Q: An arginine on a strand of Paramecium cilia- and flagella-associated protein 300 lies against a nanobody's CDR3 loop. What surrounds it?

Target: MQIESDNQVTNQSYSFFRQENTILDDKKFMEILQKWGLQHSIKVSTFLFDIKFDHLNPNQFLLDLFNSKDVRGSLHYVSFKQNVLLSQIKFQPLTCKSIKLDLFDKLTEDKIVVKGHIKQCFEEQFENIQIADELRKALVLEDSEQYCVFNEADRQELLFKLFQILVLGGQLCQYEDEIQAYLDWTKYLYKNTVNARKYADKDEIYIDSYAYDIRKLENSYSSDHPQNVMYVVVNPSLRIVNIIENQWLKVW

Starting nanobody: QVQLVESGGGLVQAGGSLRLSCAASGFTSGIRAMAWFRRAPGKEREFVAAIIGSRGSTFYTDSVKGRFTISRDHAKNTVSLQMNSLRPEDTAVYYCAAYVDTGDDDYFYYIEYWGQGTRVTVSA

Structure prediction before any mutation:
């Protein structure tokens, strides 16, 4: 056997097979997504894959993912050129270690949320998003005092990214006065896309998920607005990958 | 006292069929998903099939699609794996797994329970 054999895992090509999921079939979730202006913009797609995930070389996995016919036919906001394969993807790994909502305790500690109520502020605009409370300042206004509530590590958590989708909402979003709904549905979305397990006979919790923020798919997609996002969540032991999409849609 | 008990394993000739059953008892929290895994001699345990959620969405590893069918009886907390057109490569110990809510709304993980396994041998 040659030391430099062609049995290198990084040269294998992944295949993907569409699977239906029921994540957006929950009636209460769809009702609140409508209130938040997200009913038609947030999308979650699920695929099985056939080869053991190599977490040390995610670039090959992501290229195969976005070059797969099943995936291309399922995505909602990507303009793939017919019969043209991608050769480059710009992406950033996300941290996927959260097992509780305690990341958001900082909102109460820093008085953005008081007794469950979100503190209001004078209205302003950022990237066509109406900012009328301190929660939205904390999420997106870099030069506000509220922005410093979350550090860079917090913002790189998949949990944080999902929370941001729901809070910022879409055009014509109706704001919540209280934080709890945003927390509840962030938990729902996270629990349905991330594989967090505890063996019954062990004290150890493990997360079998790797998450990626897709920044650019050549000329077919670019993350050019806070709500124009694509997150890939790989669950290796189940051989499942979820793709979460959202786009800032004009209501008109 | 939580238990998963597999049954239905045995020896079968290639092309034959077997039906595995897994009975879940002692669970006080809702079972989110039930799954079958298998371990062939000298190999890592691998996913075979799962049934997830209240609507019963099913997932299959590629090598068993069209040959194996997973089904669930909610009333009895039982999951079955109908295995048709068996091949020698399907020879393994088959394990049932259950994924259960913690009962603590603060946490995002599922508790993973395993059965002891049932042996399936497919002769050439």
């Amino acid at each position: 056997m040659q030391i430099e054999s062609d049995n290198q895992v990084t040269n294998q090509s992944y295949s993907f097979f569409r699977q239906e999921n029921t994540i957006l079939d929950d009636k209460k979730f769809m009702e609140i997504l409508q209130k938040w202006g997200l009913q038609h913009s947030i999308k979650v797609s699920t695929f099985l894959f056939d080869i053991k995930f190599d977490h040390l070389n995610p670039n090959q996995f992501l290229l195969d993912l976005f070059n797969s016919k099943d995936v291309r036919g399922s995505l909602h906001y990507v303009s793939f050129k017919q019969n043209v394969l991608l050769s480059q993807i710009k992406f950033q790994p996300l941290t996927c270690k959260s097992i509780k909502l305690d990341l958001f305790d900082k909102l109460t500690e820093d008085k953005i949320v008081v007794k469950g109520h979100i503190k209001q502020c004078f209205e302003e605009q950022f990237e066509n998003i109406q900012i009328a409370d301190e929660l939205r300042k904390a999420l997106v206004l870099e030069d506000s005092e509220q922005y410093c509530v979350f550090n860079e590590a917090d913002r790189q958590e998949l949990l944080f990214k999902l929370f941001q989708i729901l809070v910022l909402g879409g055009q014509l979003c109706q704001y919540e006065d209280e934080i709890q709904a945003y927390l509840d549905w962030t938990k729902y979305l996270y629990k349905n896309t991330v594989n967090a397990r505890k063996y019954a006979d062990k004290d150890e919790i493990y997360i079998d998920s790797y998450a990626y923020d897709i920044r650019k798919l050549e000329n077919s997609y670019s993350s050019d607005h806070p709500q124009n996002v694509m997150y890939v969540v790989v669950n290796p032991s189940l051989r499942i990958v979820n793709i979460i999409e959202n786009q800032w849609l004009k209501v008109w | 006292q939580v238990q998963l008990v597999e049954s239905g394993g045995g020896l079968v000739q290639a092309g034959g069929s077997l039906r595995l059953s897994c009975a879940a008892s002692g669970f006080t929290s809702g079972i989110r998903a039930m799954a079958w895994f298998r371990r062939a001699p000298g190999k890592e345990r691998e996913f075979v099939a799962a049934i997830i959620g209240s609507r019963g969405s099913t997932f299959y590893t590629d090598s068993v699609k069209g040959r194996f069918t997973i089904s669930r009886d909610h009333a009895k907390n039982t999951v079955s794996l109908q295995m048709n057109s068996l091949r020698p490569e399907d020879t393994a110990v088959y394990y049932c797994a259950a994924y259960v809510d913690t009962g603590d709304d603060d946490y995002f993980y599922y508790i993973e329970y395993w059965g002891q396994g049932t042996r399936v041998t497919v002769s050439a």

A: That is Arg197, numbering each chain sequentially rather than by an antibody scheme. CDR3 runs alongside it, pairing backbone with backbone, while the binder's Phe108 nestles among target Ile99, Lys100, Leu101, Leu159, Lys187, Tyr190 and Lys191. All structures and binding outcomes here are computed, not measured.

Q: The first step makes Y107G and Y110F in CDR3. Is this a stronger binder or a weaker one?

A: A weaker one, as predicted. Glycine gives up Tyr107's packing against target Ile99 and Lys100, and neighbouring Phe108 loses its backbone hydrogen bond to Ile99. Phe110 keeps the tyrosine's contacts, so the flexible glycine seems the likelier cause.

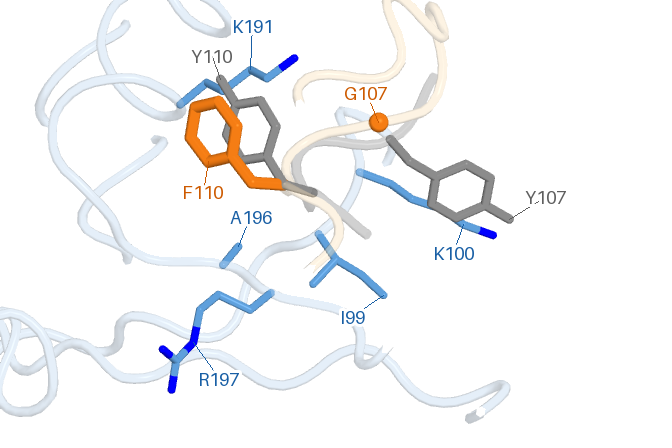
Y107G and Y110F beside target Ile99, Lys100, Lys191 and Arg197, with old side chains gray, new ones orange and target residues blue. Here and below, any dashes link polar atoms that lie close in one sampled model; the text goes by what most predictions agree on, which may be fewer bonds.

Q: True or false: F59L in CDR2, with Y110E, would cost the starting design some binding.

A: False; it gains predicted binding and becomes the best design so far. Glu110 trades packing on target Lys191 for a salt bridge with Arg197, keeping the backbone bonds to Ala196 and Lys198. Leu59 stays against target Ile240 and exchanges Gln19 for the more hydrophobic Leu48. Either edit could help, and both carry forward.

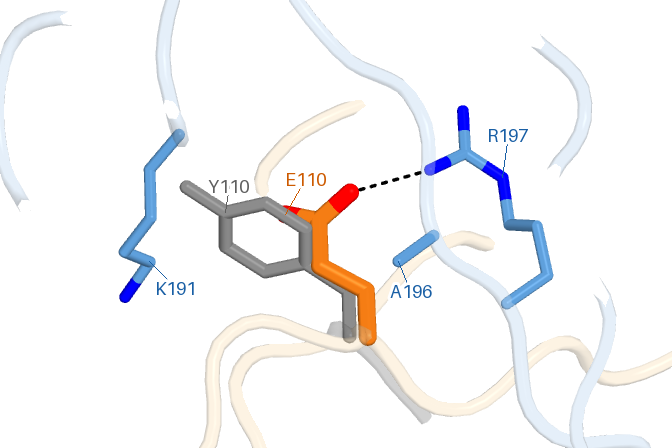
Y110E beside target Lys191, Ala196 and Arg197.

Q: Do Y99K and Y107E, both in CDR3, make this binder stickier?

A: No, far less sticky in the prediction. Binder Tyr99 rests on target Arg197, and Tyr107 on Ile99 and Lys100. The variant cannot be placed reliably, so it is only an inference that charges substitute poorly for these rings.

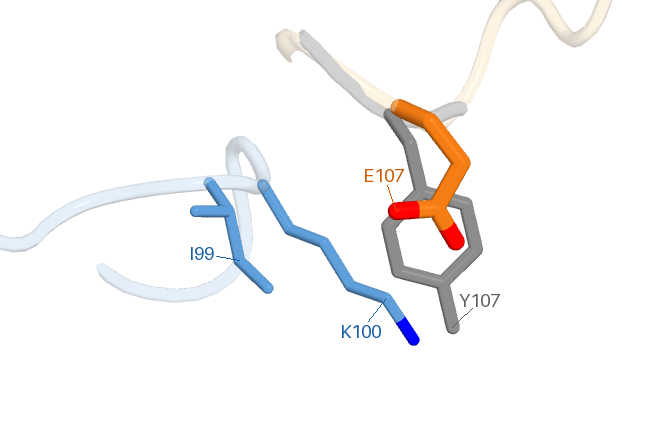
Y107E beside target Ile99 and Lys100.

Q: Would one expect L59I with Y107F to bind less well than the best design so far?

A: No, better binding is expected, and both edits are kept. Ile59 leaves target Ile240, holds Leu48 and adds Phe17, Phe49 and Asp50. Phe107 packs as the tyrosine does, suggesting that its hydroxyl is dispensable. The branched isoleucine may fit its patch better, though neither edit is isolated.

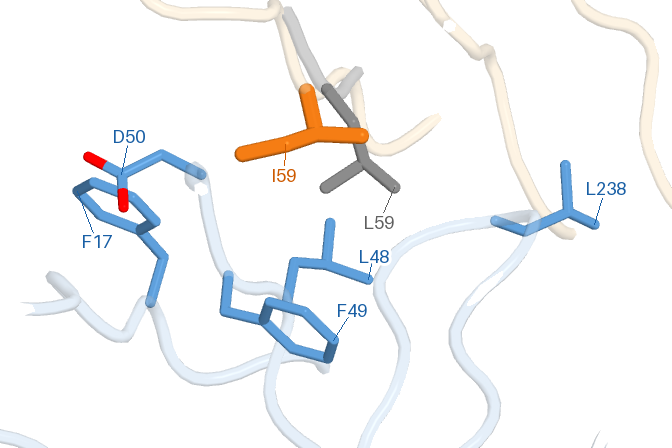
L59I beside target Phe17, Leu48, Phe49 and Asp50, with the old binder laid onto the new pose.

Q: Is I59Y with E110D a gain or a loss for binding?

A: Seemingly a large loss, as modelled. Tyr59 abandons the isoleucine's patch for target Gln19. Asp110 keeps the backbone bonds but loses the salt bridge and packing with target Arg197, perhaps because it is a carbon shorter.

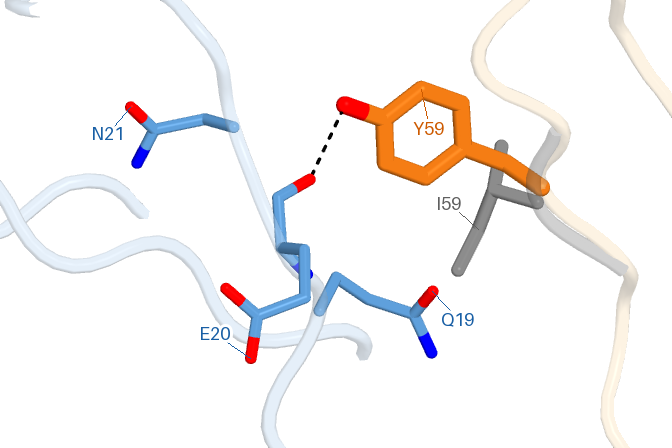
I59Y beside target Gln19, Glu20 and Asn21, with the old binder laid onto the new pose.

Q: True or false: D101I with F108Y, in CDR3, strengthens binding.

A: False; predicted binding gets far weaker, with no dependable pose. Isoleucine cannot form Asp101's salt bridge to target Lys191, and tyrosine would bring a hydroxyl into Phe108's largely nonpolar pocket. Either could be responsible.

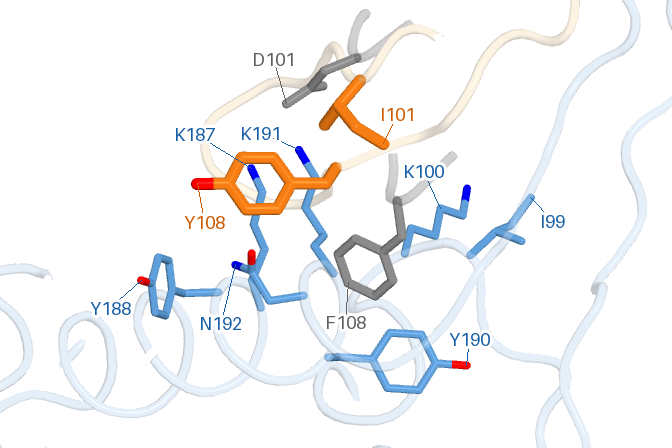
D101I and F108Y laid onto the earlier pose, beside target Ile99, Lys187, Tyr190 and Lys191.

Q: Which better describes R32L in CDR1 with E112R in CDR3: stronger or weaker?

A: Much weaker, by prediction. Glu112 lies against target Arg197 and Tyr199, hydrogen-bonds to Tyr206 and pairs its backbone with Lys198 and Ala200. Removing binder Arg32 takes a positive charge away from Arg197, but Arg112 would bring another close. That repulsion is conjecture, since the variant's placement is uncertain.

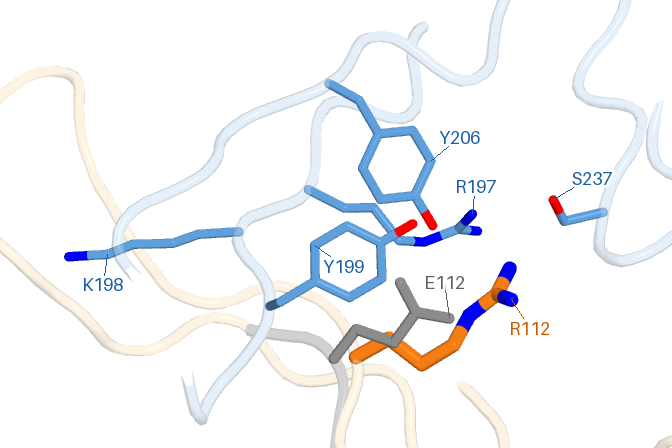
E112R laid onto the earlier pose, beside target Arg197, Tyr199 and Tyr206.

Q: True or false: I59F with E112V would cost some binding.

A: True, much of the predicted binding is lost, and no convincing arrangement emerges. Valine lacks glutamate's reach and cannot make its hydrogen bond to target Tyr206, while phenylalanine may fit Ile59's patch poorly.

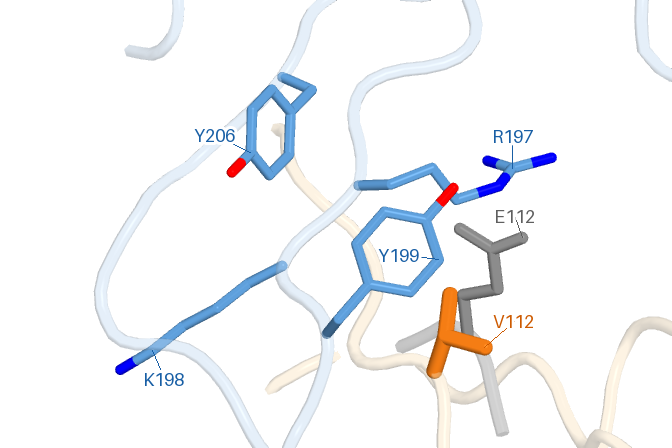
E112V beside target Arg197, Lys198, Tyr199 and Tyr206.

Q: Does the step to F107I and E110F make the binder stickier?

A: No, it is modelled as far less sticky. Ile107 reaches target Lys100 but no longer Ile99. Phe110 rests on target Lys191 in place of the Arg197 salt bridge, and binder Ile59 slips away from Phe17 and Phe49. The cost may therefore be spread across the interface.

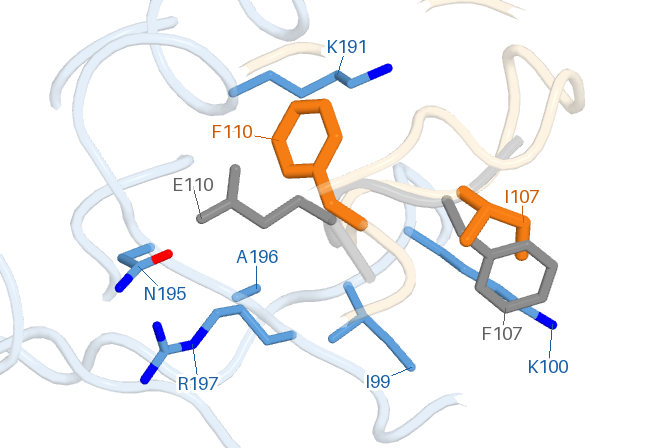
F107I and E110F beside target Ile99, Lys100, Lys191 and Arg197.

Q: Is weaker binding predicted for Y99L with E112Q?

A: Yes, far weaker binding is predicted. Leucine removes the ring lying against target Arg197 and Leu238, and glutamine keeps Glu112's shape but drops its charge near that arginine. Without a trustworthy pose, contacts cannot say which matters.

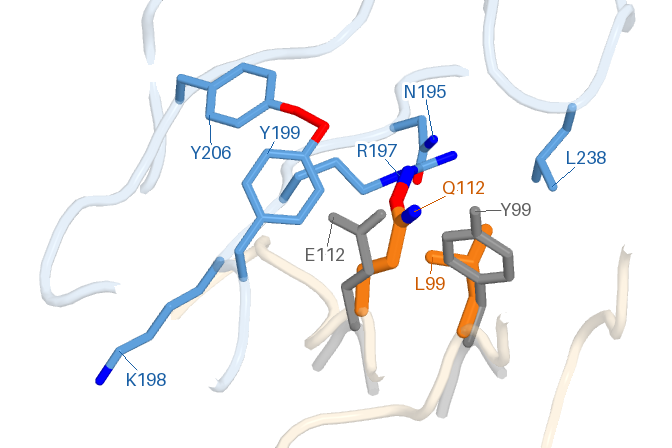
Y99L and E112Q beside target Arg197, Tyr199, Tyr206 and Leu238.

Q: Is R32K with E110W a gain or a loss?

A: A large predicted loss. Lys32 makes no lasting contact, easing the like-charge approach to target Arg197. Trp110 gives up that arginine to pack and hydrogen-bond at Lys191, which binder Phe108 stops touching. Glu112 picks up a salt bridge to Arg197 but loses packing on target Tyr206, so the bulky ring may unsettle its neighbours.

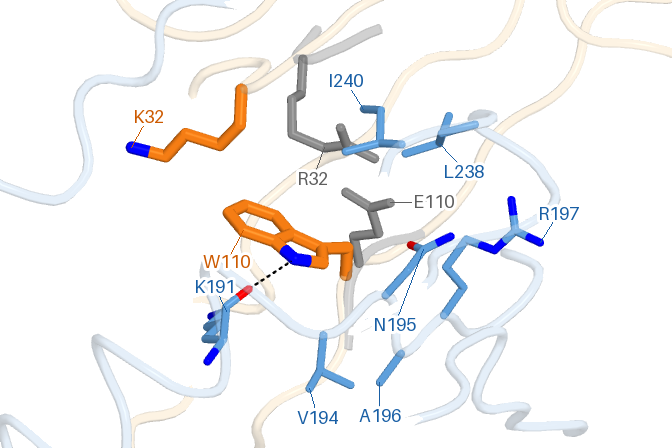
R32K and E110W beside target Lys191, Ala196 and Arg197.

Q: True or false: I59W with E110D strengthens binding.

A: False; computed binding is essentially unchanged, and the best design so far stands. Trp59 retains only Leu48 of the target patch, and Asp110 again lacks the salt bridge. New hydrogen bonds may compensate, from binder Arg32, Ser57 and Asp104 to target Lys191, Gln19 and Lys187 respectively. This variant differs from the earlier Asp110 one only at position 59, so the predictions prefer tryptophan to tyrosine in that setting.

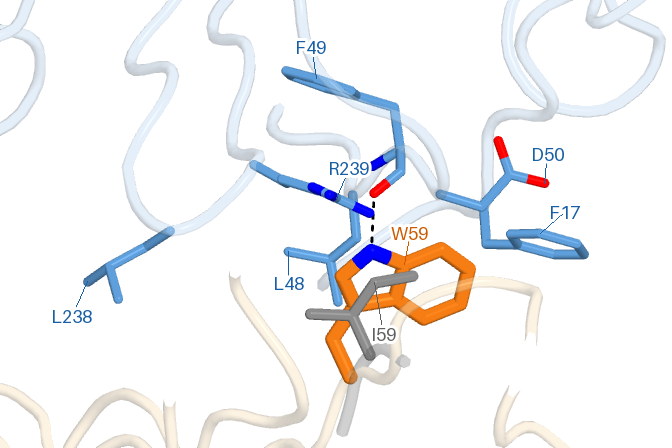
I59W beside target Phe17, Leu48, Phe49 and Asp50.

Q: Do F108L and I111L, in CDR3, give a stronger binder or a weaker one?

A: A far weaker one in the model. Leu108 stays in the pocket and gains target Ser98 but loses Lys191, while Leu111 keeps Lys198 but loses Ala200. Binder Phe47, Ile52 and Ser57 also lose their packing, though other contacts form. Side-chain shape may matter, but these shifts do not readily explain so large a drop.

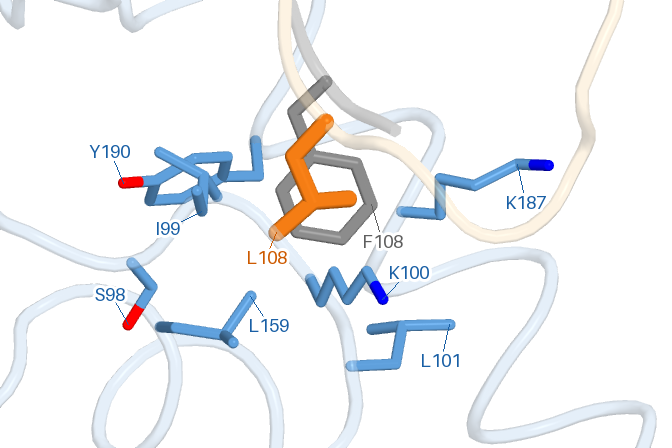
F108L among target Ser98, Ile99, Leu101, Leu159 and Tyr190.

Q: True or false: I59F with E110W would cost the binder some binding.

A: True, and the predicted loss is large. Phe59 keeps target Leu48 but swaps Phe17, Phe49 and Asp50 for Gln19, Thr46 and Ile240. Trp110 again leans on target Lys191 and cannot pair charges with Arg197. Both changes plausibly contribute.

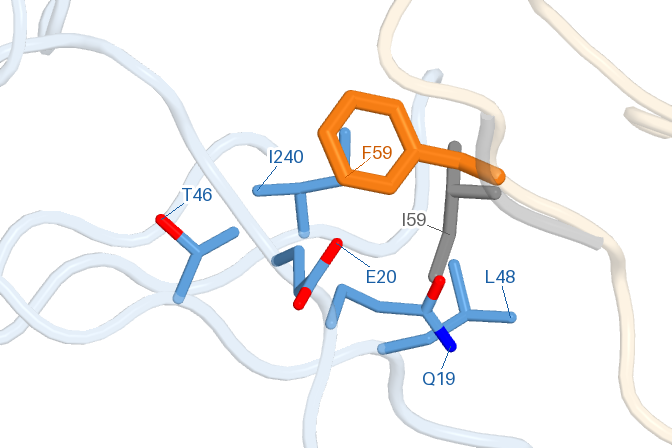
I59F beside target Gln19, Thr46, Leu48 and Ile240, with the old binder laid onto the new pose.

Q: Which design comes out best overall?

A: The one from the fourth step, carrying F59I, Y107F and Y110E relative to the start. Its predicted binding is far better than the starting design's, though confidence in the interface is moderate.

Final nanobody: QVQLVESGGGLVQAGGSLRLSCAASGFTSGIRAMAWFRRAPGKEREFVAAIIGSRGSTIYTDSVKGRFTISRDHAKNTVSLQMNSLRPEDTAVYYCAAYVDTGDDDFFYEIEYWGQGTRVTVSA

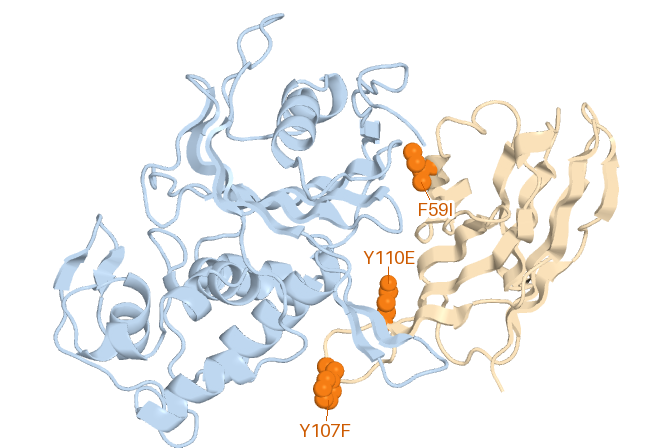
The whole final complex, with the target pale blue, the binder pale orange and the side chains changed by F59I, Y107F and Y110E as orange spheres.

Q: What does this target want from a binder?

A: The predictions favor a CDR3 that pairs its backbone with the target strand around Arg197 and flanks that arginine with Glu110, Glu112 and Tyr99. They also favor Phe108 in the pocket, an aromatic ring at 107 over target Ile99 and Lys100, Asp101 opposite Lys191, and Ile111 against Ala200. In CDR2, isoleucine at 59 suits the target's Phe17, Leu48 and Phe49, although Trp59 with Asp110 does about as well, so the salt bridge at 110 is not indispensable.

They disfavor variants that remove the rings at 99 or 107, alter Phe108, replace Glu112, or exchange Glu110 for an aromatic residue, as well as those with phenylalanine or tyrosine at 59. Because the edits come in pairs, most of these single-position preferences remain inferences.